# Swapping side chains on a minibinder against a Sulfuricurvum plasmid stabilization protein

The target is a plasmid stabilization protein from unclassified Sulfuricurvum, or possibly one domain of it.

Target sequence: MNFSVFWTDAAQNDLSTLVEHIYQESPQNARTIFHTIRERSESLNRFPERGRVVPELSDIGLFTYRELIIERWRLIYKIDAHRVFVTALFDSRQNMEDILFQRLIRR

Starting binder: MTKEELKKLSRKELLKLILRLILELFSAINNFAYDHAESEEGIKKGEEMKEKADKMMEILFFLEENKDVPVEKRQEVVEEVEELIEIVENQ

Folding the sequences together gives this model.
């Protein structure tokens, strides 16, 4: 079964911020990580259930979000029918609850 | 941004602009595909825009690797950038 993979506005902003920040320090690294993140997210068109349920969210009863680990980055997504929605992209050292809480209060 | 303004950019400024436009095109592709997710025509158009993004990434890589680009080649790049701006702004 093939899935369509989409990025939310928030996830798109996460990607742009990440890539532009890294570009200031190393254009080559920015190009590499942009390519890698695109490839890994596009690969969710097949077998998207392979990503583990996000532990920080499952601990509070939210089981709909899964993740891929891409180097030091966490790509957060959910599956809805035949669609995959990439909802966030975090450095693994960031506090996910704080970031997701901020997005929930924005309605 | 006009072609004349693009010709005046430093190499570093041009590289940053290309990267930003690639990211904006990626955002536009995602938004377009979301609006047309079940459409064969929408999927095809999304793939065409992805090919443009890939081409622009190759141009960015070429410019990163080559400090001294002939005037003719730089003019070709400026034309590609101008086209990318039109695509992004018309989304």
């Amino acid at each position: 079964m093939n899935f369509s993979v989409f990025w939310t506005d928030a996830a798109q902003n996460d990607l742009s911020t990440l890539v532009e920040h890294i570009y200031q320090e190393s254009p080559q690294n920015a190009r590499t990580i942009f390519h890698t993140i695109r490839e890994r997210s596009e690969s969710l068109n097949r077998f998207p259930e392979r990503g583990r349920v996000v532990p920080e969210l499952s601990d509070i009863g939210l089981f709909t979000y899964r993740e891929l680990i891409i180097e030091r980055w966490r790509l957060i997504y959910k599956i809805d029918a035949h669609r995959v929605f990439v909802t966030a992209l975090f450095d693994s050292r960031q506090n996910m609850e704080d970031i997701l809480f901020q997005r929930l209060i924005r309605r | 941004m006009t072609k004349e303004e693009l010709k005046k950019l430093s190499r570093k400024e041009l590289l940053k602009l290309i990267l930003r436009l690639i990211l904006e095109l990626f955002s536009a592709i995602n938004n377009f595909a979301y609006d047309h997710a079940e459409s064969e025509e929408g999927i095809k158009k999304g793939e065409e825009m992805k090919e443009k993004a890939d081409k622009m990434m190759e141009i960015l890589f070429f410019l990163e690797e080559n400090k001294d680009v002939p005037v003719e080649k730089r003019q070709e790049v400026v034309e590609e950038v101008e086209e990318l701006i039109e695509i992004v702004e018309n989304q």

All structures and outcomes here are computed predictions, not laboratory measurements.

## Step 1: N31K

For the N31K variant, predicted binding strength stayed about the same. N31, on the binder's second helix, had hydrogen-bonded to target Q12, whereas lysine found no steady partner. That bond looked dispensable, perhaps because binder S27 also reached Q12. The starting design remained the running best.

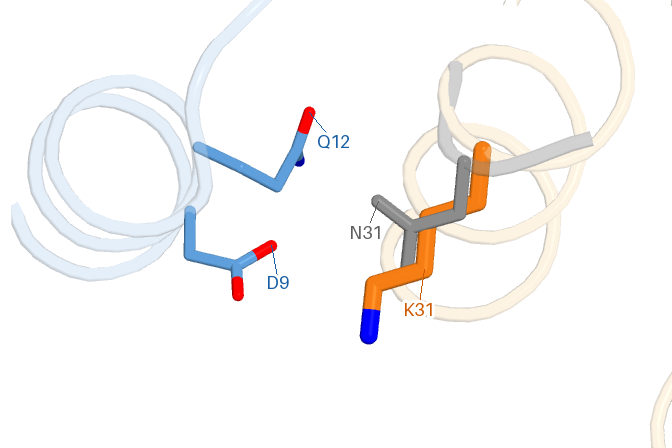
N31K near target D9 and Q12, with the old side chain gray, the new one orange and target residues blue. In every panel, a dashed line is a polar contact in that particular model; the description keeps to bonds found in a majority of the models.

## Step 2: A37E

With A37E in place, the binder was predicted to outbind the running best. The loop alanine had only rested against target F6. Glutamate kept that contact, hydrogen-bonded to target S4 and H82, and formed a salt bridge with R83. A longer, negative side chain apparently suited this polar, basic patch, and the swap was carried forward.

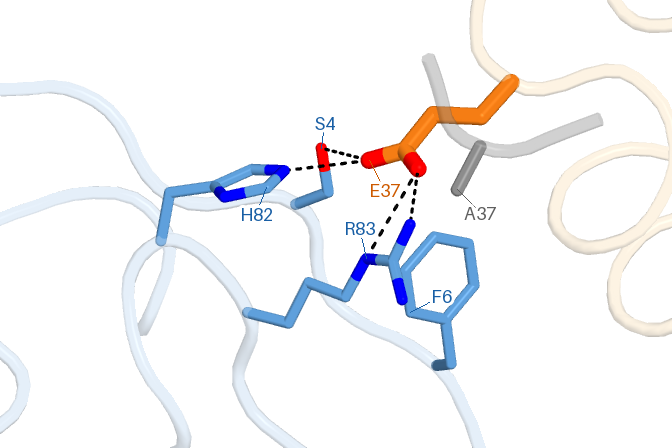
A37E with target S4, F6, H82 and R83.

## Step 3: K16F

K16F bound the target far more tightly in the prediction. Lysine, on the second helix, had only grazed target Y23. Phenylalanine packed against both Y23 and E20, and binder F61 gained contact with Y23 too. Enclosing the tyrosine ring in aromatic side chains probably explained the gain. F16 joined E37 in the running best.

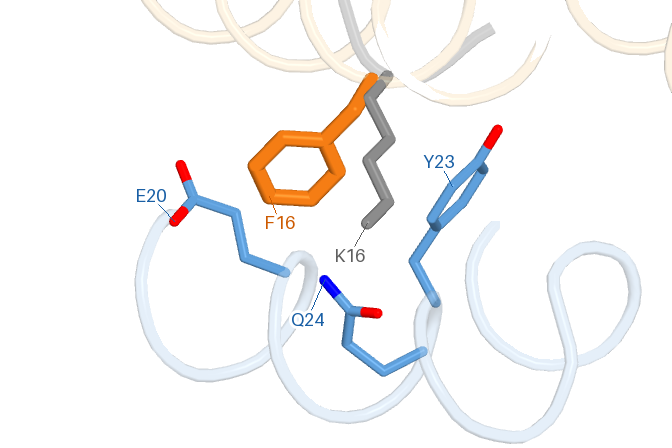
K16F with target E20, Y23 and Q24.

## Step 4: F26Q

Variant F26Q showed a large loss in computed affinity. Like the phenylalanine, glutamine at this second-helix position lay against target F34 and R38, and it even added a hydrogen bond to R38. However, binder F16 and F61 lost target Y23, and binder N30 lost its bond to the target's W7 backbone. The ring may have seated the whole helix in a way a flexible amide could not. The swap was dropped.

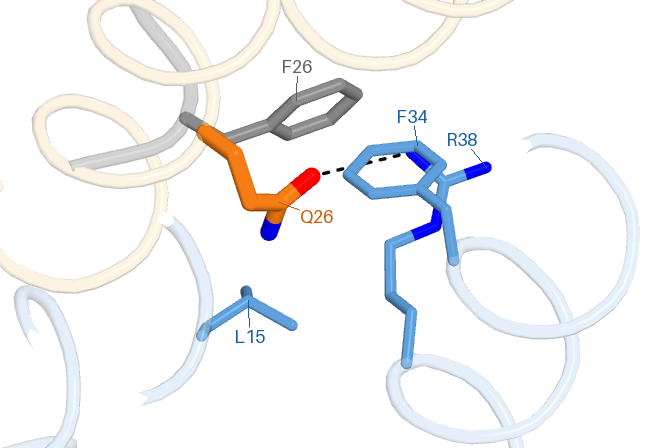
F26Q with target L15, F34 and R38.

## Step 5: M57F

For M57F, predicted binding weakened sharply. Methionine, on the third helix, had touched target F34, and phenylalanine reached R31 and H35 as well. Yet binder F16 and F61 again came away from target Y23. With its existing neighbors, the bulkier ring may have bought local contact by shifting the binder. The running best stood.

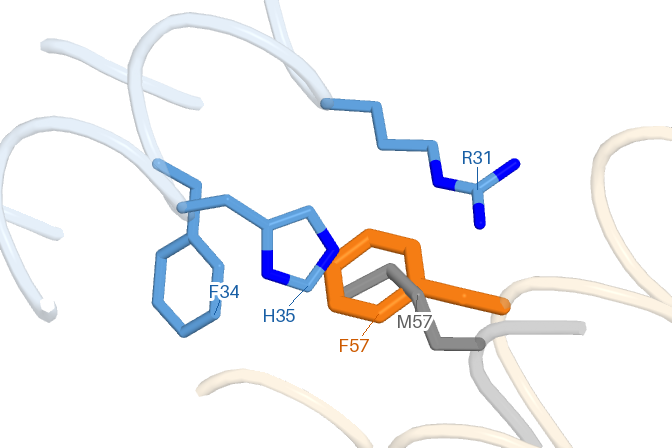
M57F with target R31, F34 and H35.

## Step 6: L15M, M57I and F61W

With L15M, M57I and F61W together, the binder was predicted to fall far short of the running best. M15, on the second helix, reached target P27, and I57 added R31 to its F34 contact. On the third helix, F61 had spanned target Y23, P27 and R31, but tryptophan kept only R31. Binder L60 also lost Y23. Disturbed packing there was a plausible cause, though no single swap could be blamed, and none was kept.

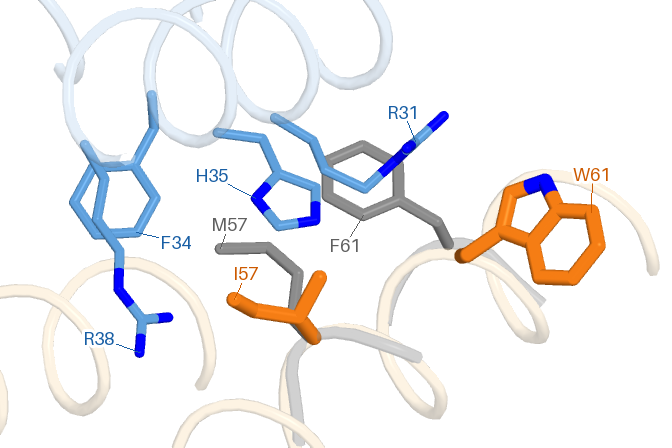
F61W and M57I with target R31, F34, H35 and R38, the old binder laid onto the new pose.

## Step 7: E37A

Reverting with E37A gave looser predicted binding. Alanine lost the loop's contacts with target S4, F6 and R83, and binder S27 lost its bond to target Q12. This suggested that the glutamate still mattered with F16 present, so E37 stayed.

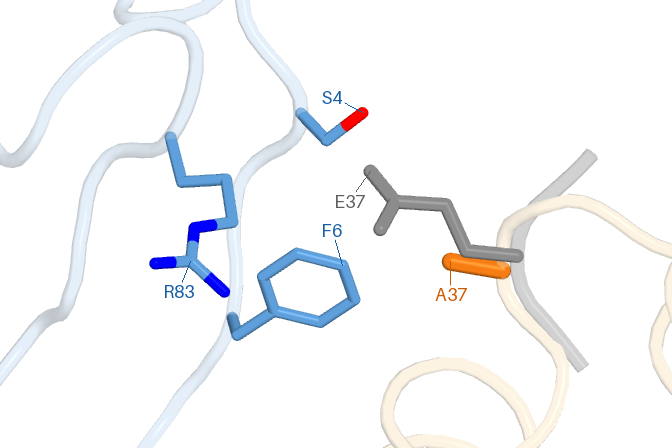
E37A with target S4, F6 and R83.

## Step 8: L15F

Variant L15F suffered a large drop in predicted affinity. Leucine had only brushed target Y23, and with phenylalanine the binder could not be placed reliably. The contacts did not explain this, although a disturbance of the binder's own packing was possible. L15 was retained.

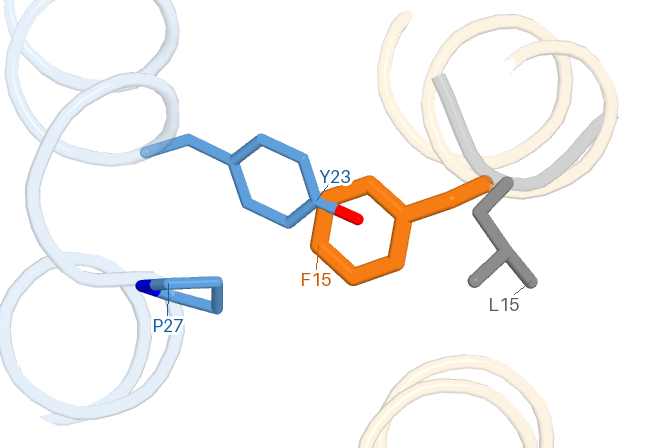
L15F with target Y23 and P27, the variant laid onto the earlier design's pose.

## Step 9: F26W, N30D and L60A

For F26W, N30D and L60A combined, expected binding strength fell steeply, and no dependable pose emerged. The swaps enlarged the ring against target F34 and R38, shortened a third-helix contact with Y23, and removed the side-chain hydrogen-bond donor from binder N30, which had bonded to the target's W7 backbone. Any of these could have hurt, and all were discarded.

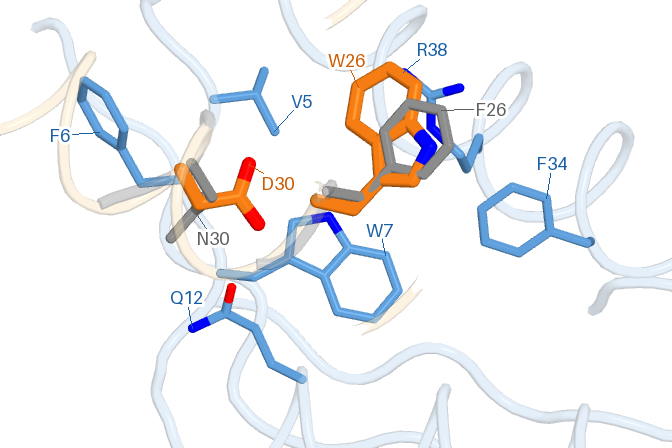
F26W and N30D with target V5, F6, W7, Q12, F34 and R38, the variant laid onto the earlier design's pose.

## Step 10: S27E, Y34F and F61M

With S27E, Y34F and F61M, the binder was predicted to underperform the running best. On the second helix, E27 hydrogen-bonded to target S16 instead of Q12, while binder F34 kept target F6 and F85 but, lacking the hydroxyl, no longer touched R83. M61 held target R31 but lost Y23 and P27. A new salt bridge from binder E64 to R31 apparently did not compensate, and the set was dropped.

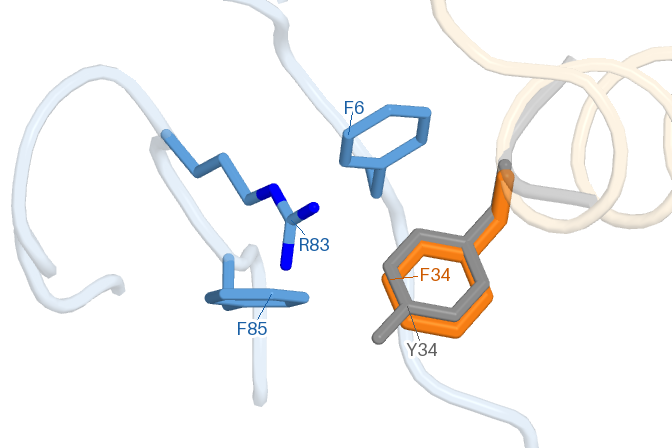
Y34F with target F6, R83 and F85.

## Step 11: L23K, A33W and E64Y

The L23K, A33W and E64Y variant bound far more loosely in the model, with no trustworthy placement. Binder L23, mid-way along the second helix, had nestled among target S16, V19, E20 and F34, a partly greasy pocket where a charge would probably be costly. But A33W also added bulk near target F6, and E64Y replaced a hydrogen-bond partner of Y23, so the cause stayed open. None was kept.

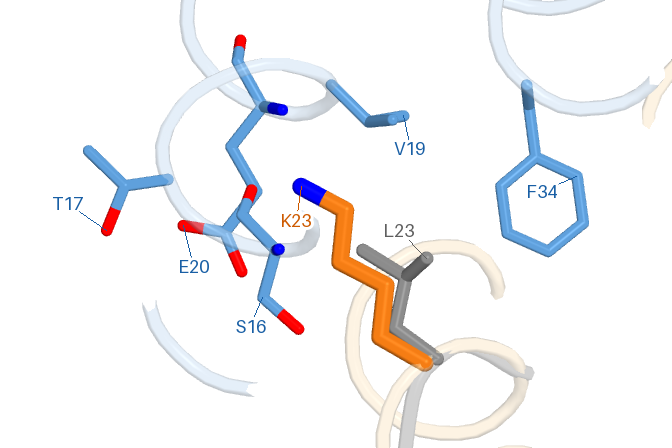
L23K with target S16, T17, V19, E20 and F34, the variant laid onto the earlier design's pose.

## Step 12: F26S, N31S and A33E

Variant F26S, N31S and A33E, all on the second helix, lost much of its computed affinity and had no convincing pose. The swaps removed the ring against target F34 and R38, shortened a partner of Q12, and put a charge near F6. Steps 1 and 4 made F26S the likeliest suspect without isolating it. The running best was unchanged.

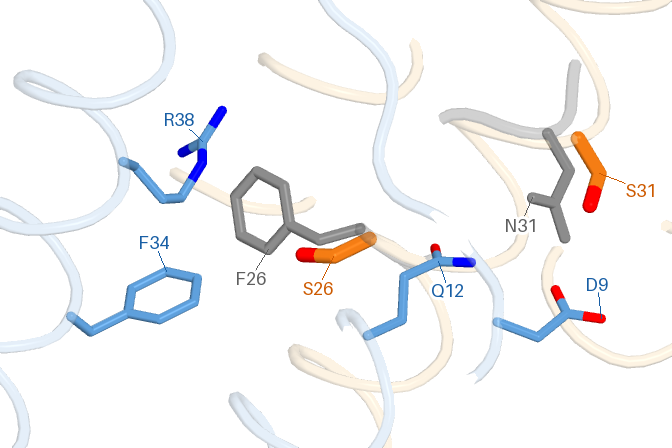
F26S and N31S with target D9, Q12, F34 and R38, the variant laid onto the earlier design's pose.

## Step 13: L15I, F16A and Y34L

For L15I, F16A and Y34L, predicted binding shrank greatly, leaving the pose uncertain. Besides reshaping position 15, these swaps removed the rings covering target E20 and Y23 at one end of the second helix and target F6, R83 and F85 at the other. Losing both anchors at once may have been too much. The set was discarded.

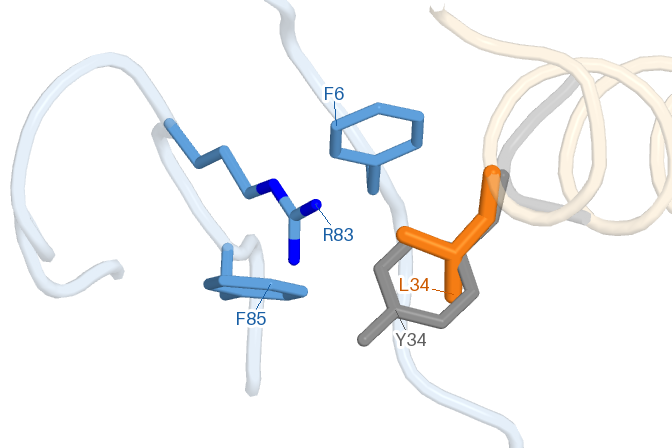
Y34L with target F6, R83 and F85.

## Step 14: S27Y

With S27Y in place, the binder was predicted to trail the running best by a wide margin. Serine had hydrogen-bonded to target Q12, whereas tyrosine merely leaned on it. Farther away, binder E37 lost target S4 and binder F61 lost Y23, suggesting that the bulk had nudged the helix out of position. S27 stayed.

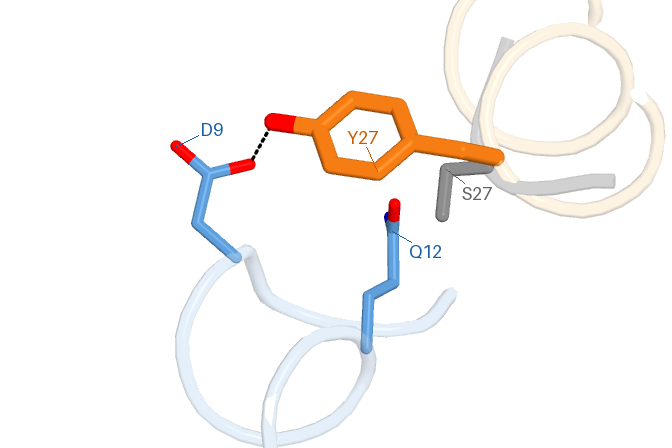
S27Y with target D9 and Q12.

## Step 15: R20N

R20N made modelled binding much looser. Both side chains at this second-helix position only skimmed target E20, so direct contacts explained little. Arginine may have offered longer-range attraction to that acid. Binder L19 also lost E20, and binder L60 and F61 lost target Y23. R20 was retained.

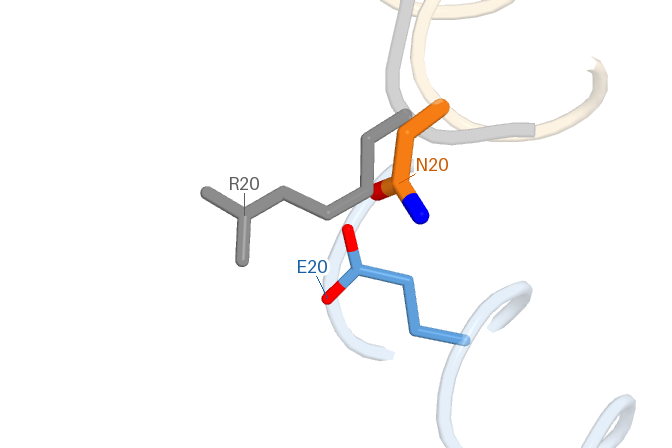
R20N with target E20.

## Step 16: M57F, L60G and R74L

Variant M57F, L60G and R74L showed a gain in predicted affinity. F57 reached target R31, F34 and H35 as in step 5, but this time binder F16 and F61 kept Y23, and F16 extended to target Q24. Glycine gave up L60's contact with Y23, and position 74, on the fourth helix, had no steady target contact before or after. Removing the leucine one turn from F57 may have made room for the ring, though R74L could also have contributed. All three swaps were carried forward.

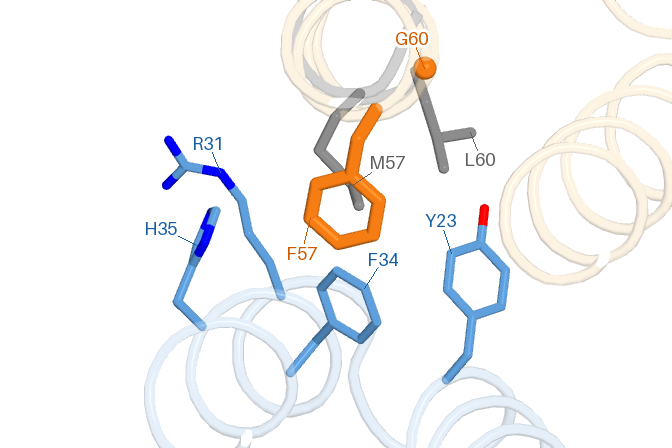
M57F and L60G with target Y23, R31, F34 and H35.

## The final design

The best design overall carried K16F, A37E, M57F, L60G and R74L. It had a confidently modelled interface and was predicted to bind far better than the start.

Final binder: MTKEELKKLSRKELLFLILRLILELFSAINNFAYDHEESEEGIKKGEEMKEKADKMFEIGFFLEENKDVPVEKLQEVVEEVEELIEIVENQ

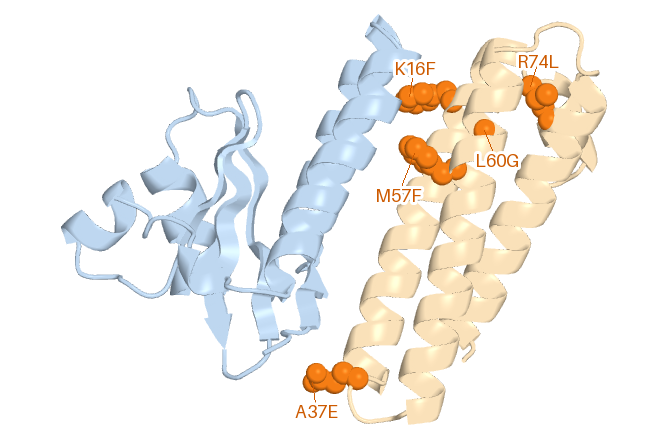
The final complex, with the target pale blue, the binder pale orange and side chains that differ from the start as orange spheres.

## What this target wants

The predictions favor close packing around target Y23, supplied by phenylalanines at binder 16 and 61 alongside L19. Target F34 is best covered by binder L23 and F26, with F57 helping only in the company of L60G and R74L.

At the target's strands, they favor tyrosine at binder 34 against F6 and F85, and glutamate at 37 facing R83. Between these patches, the favored binder has small polar side chains: S27 bonding to target Q12, and N30 to the W7 backbone. Charges are complementary too, with binder R20 near target E20, and binder D54 and E58 pairing with target R38 and R31.

The predictions argue against a polar residue at binder 26, bulk at 27, and replacing L15 or R20 merely because they look idle. Above all, they disfavor extra local contacts that come at the price of the packing on target Y23.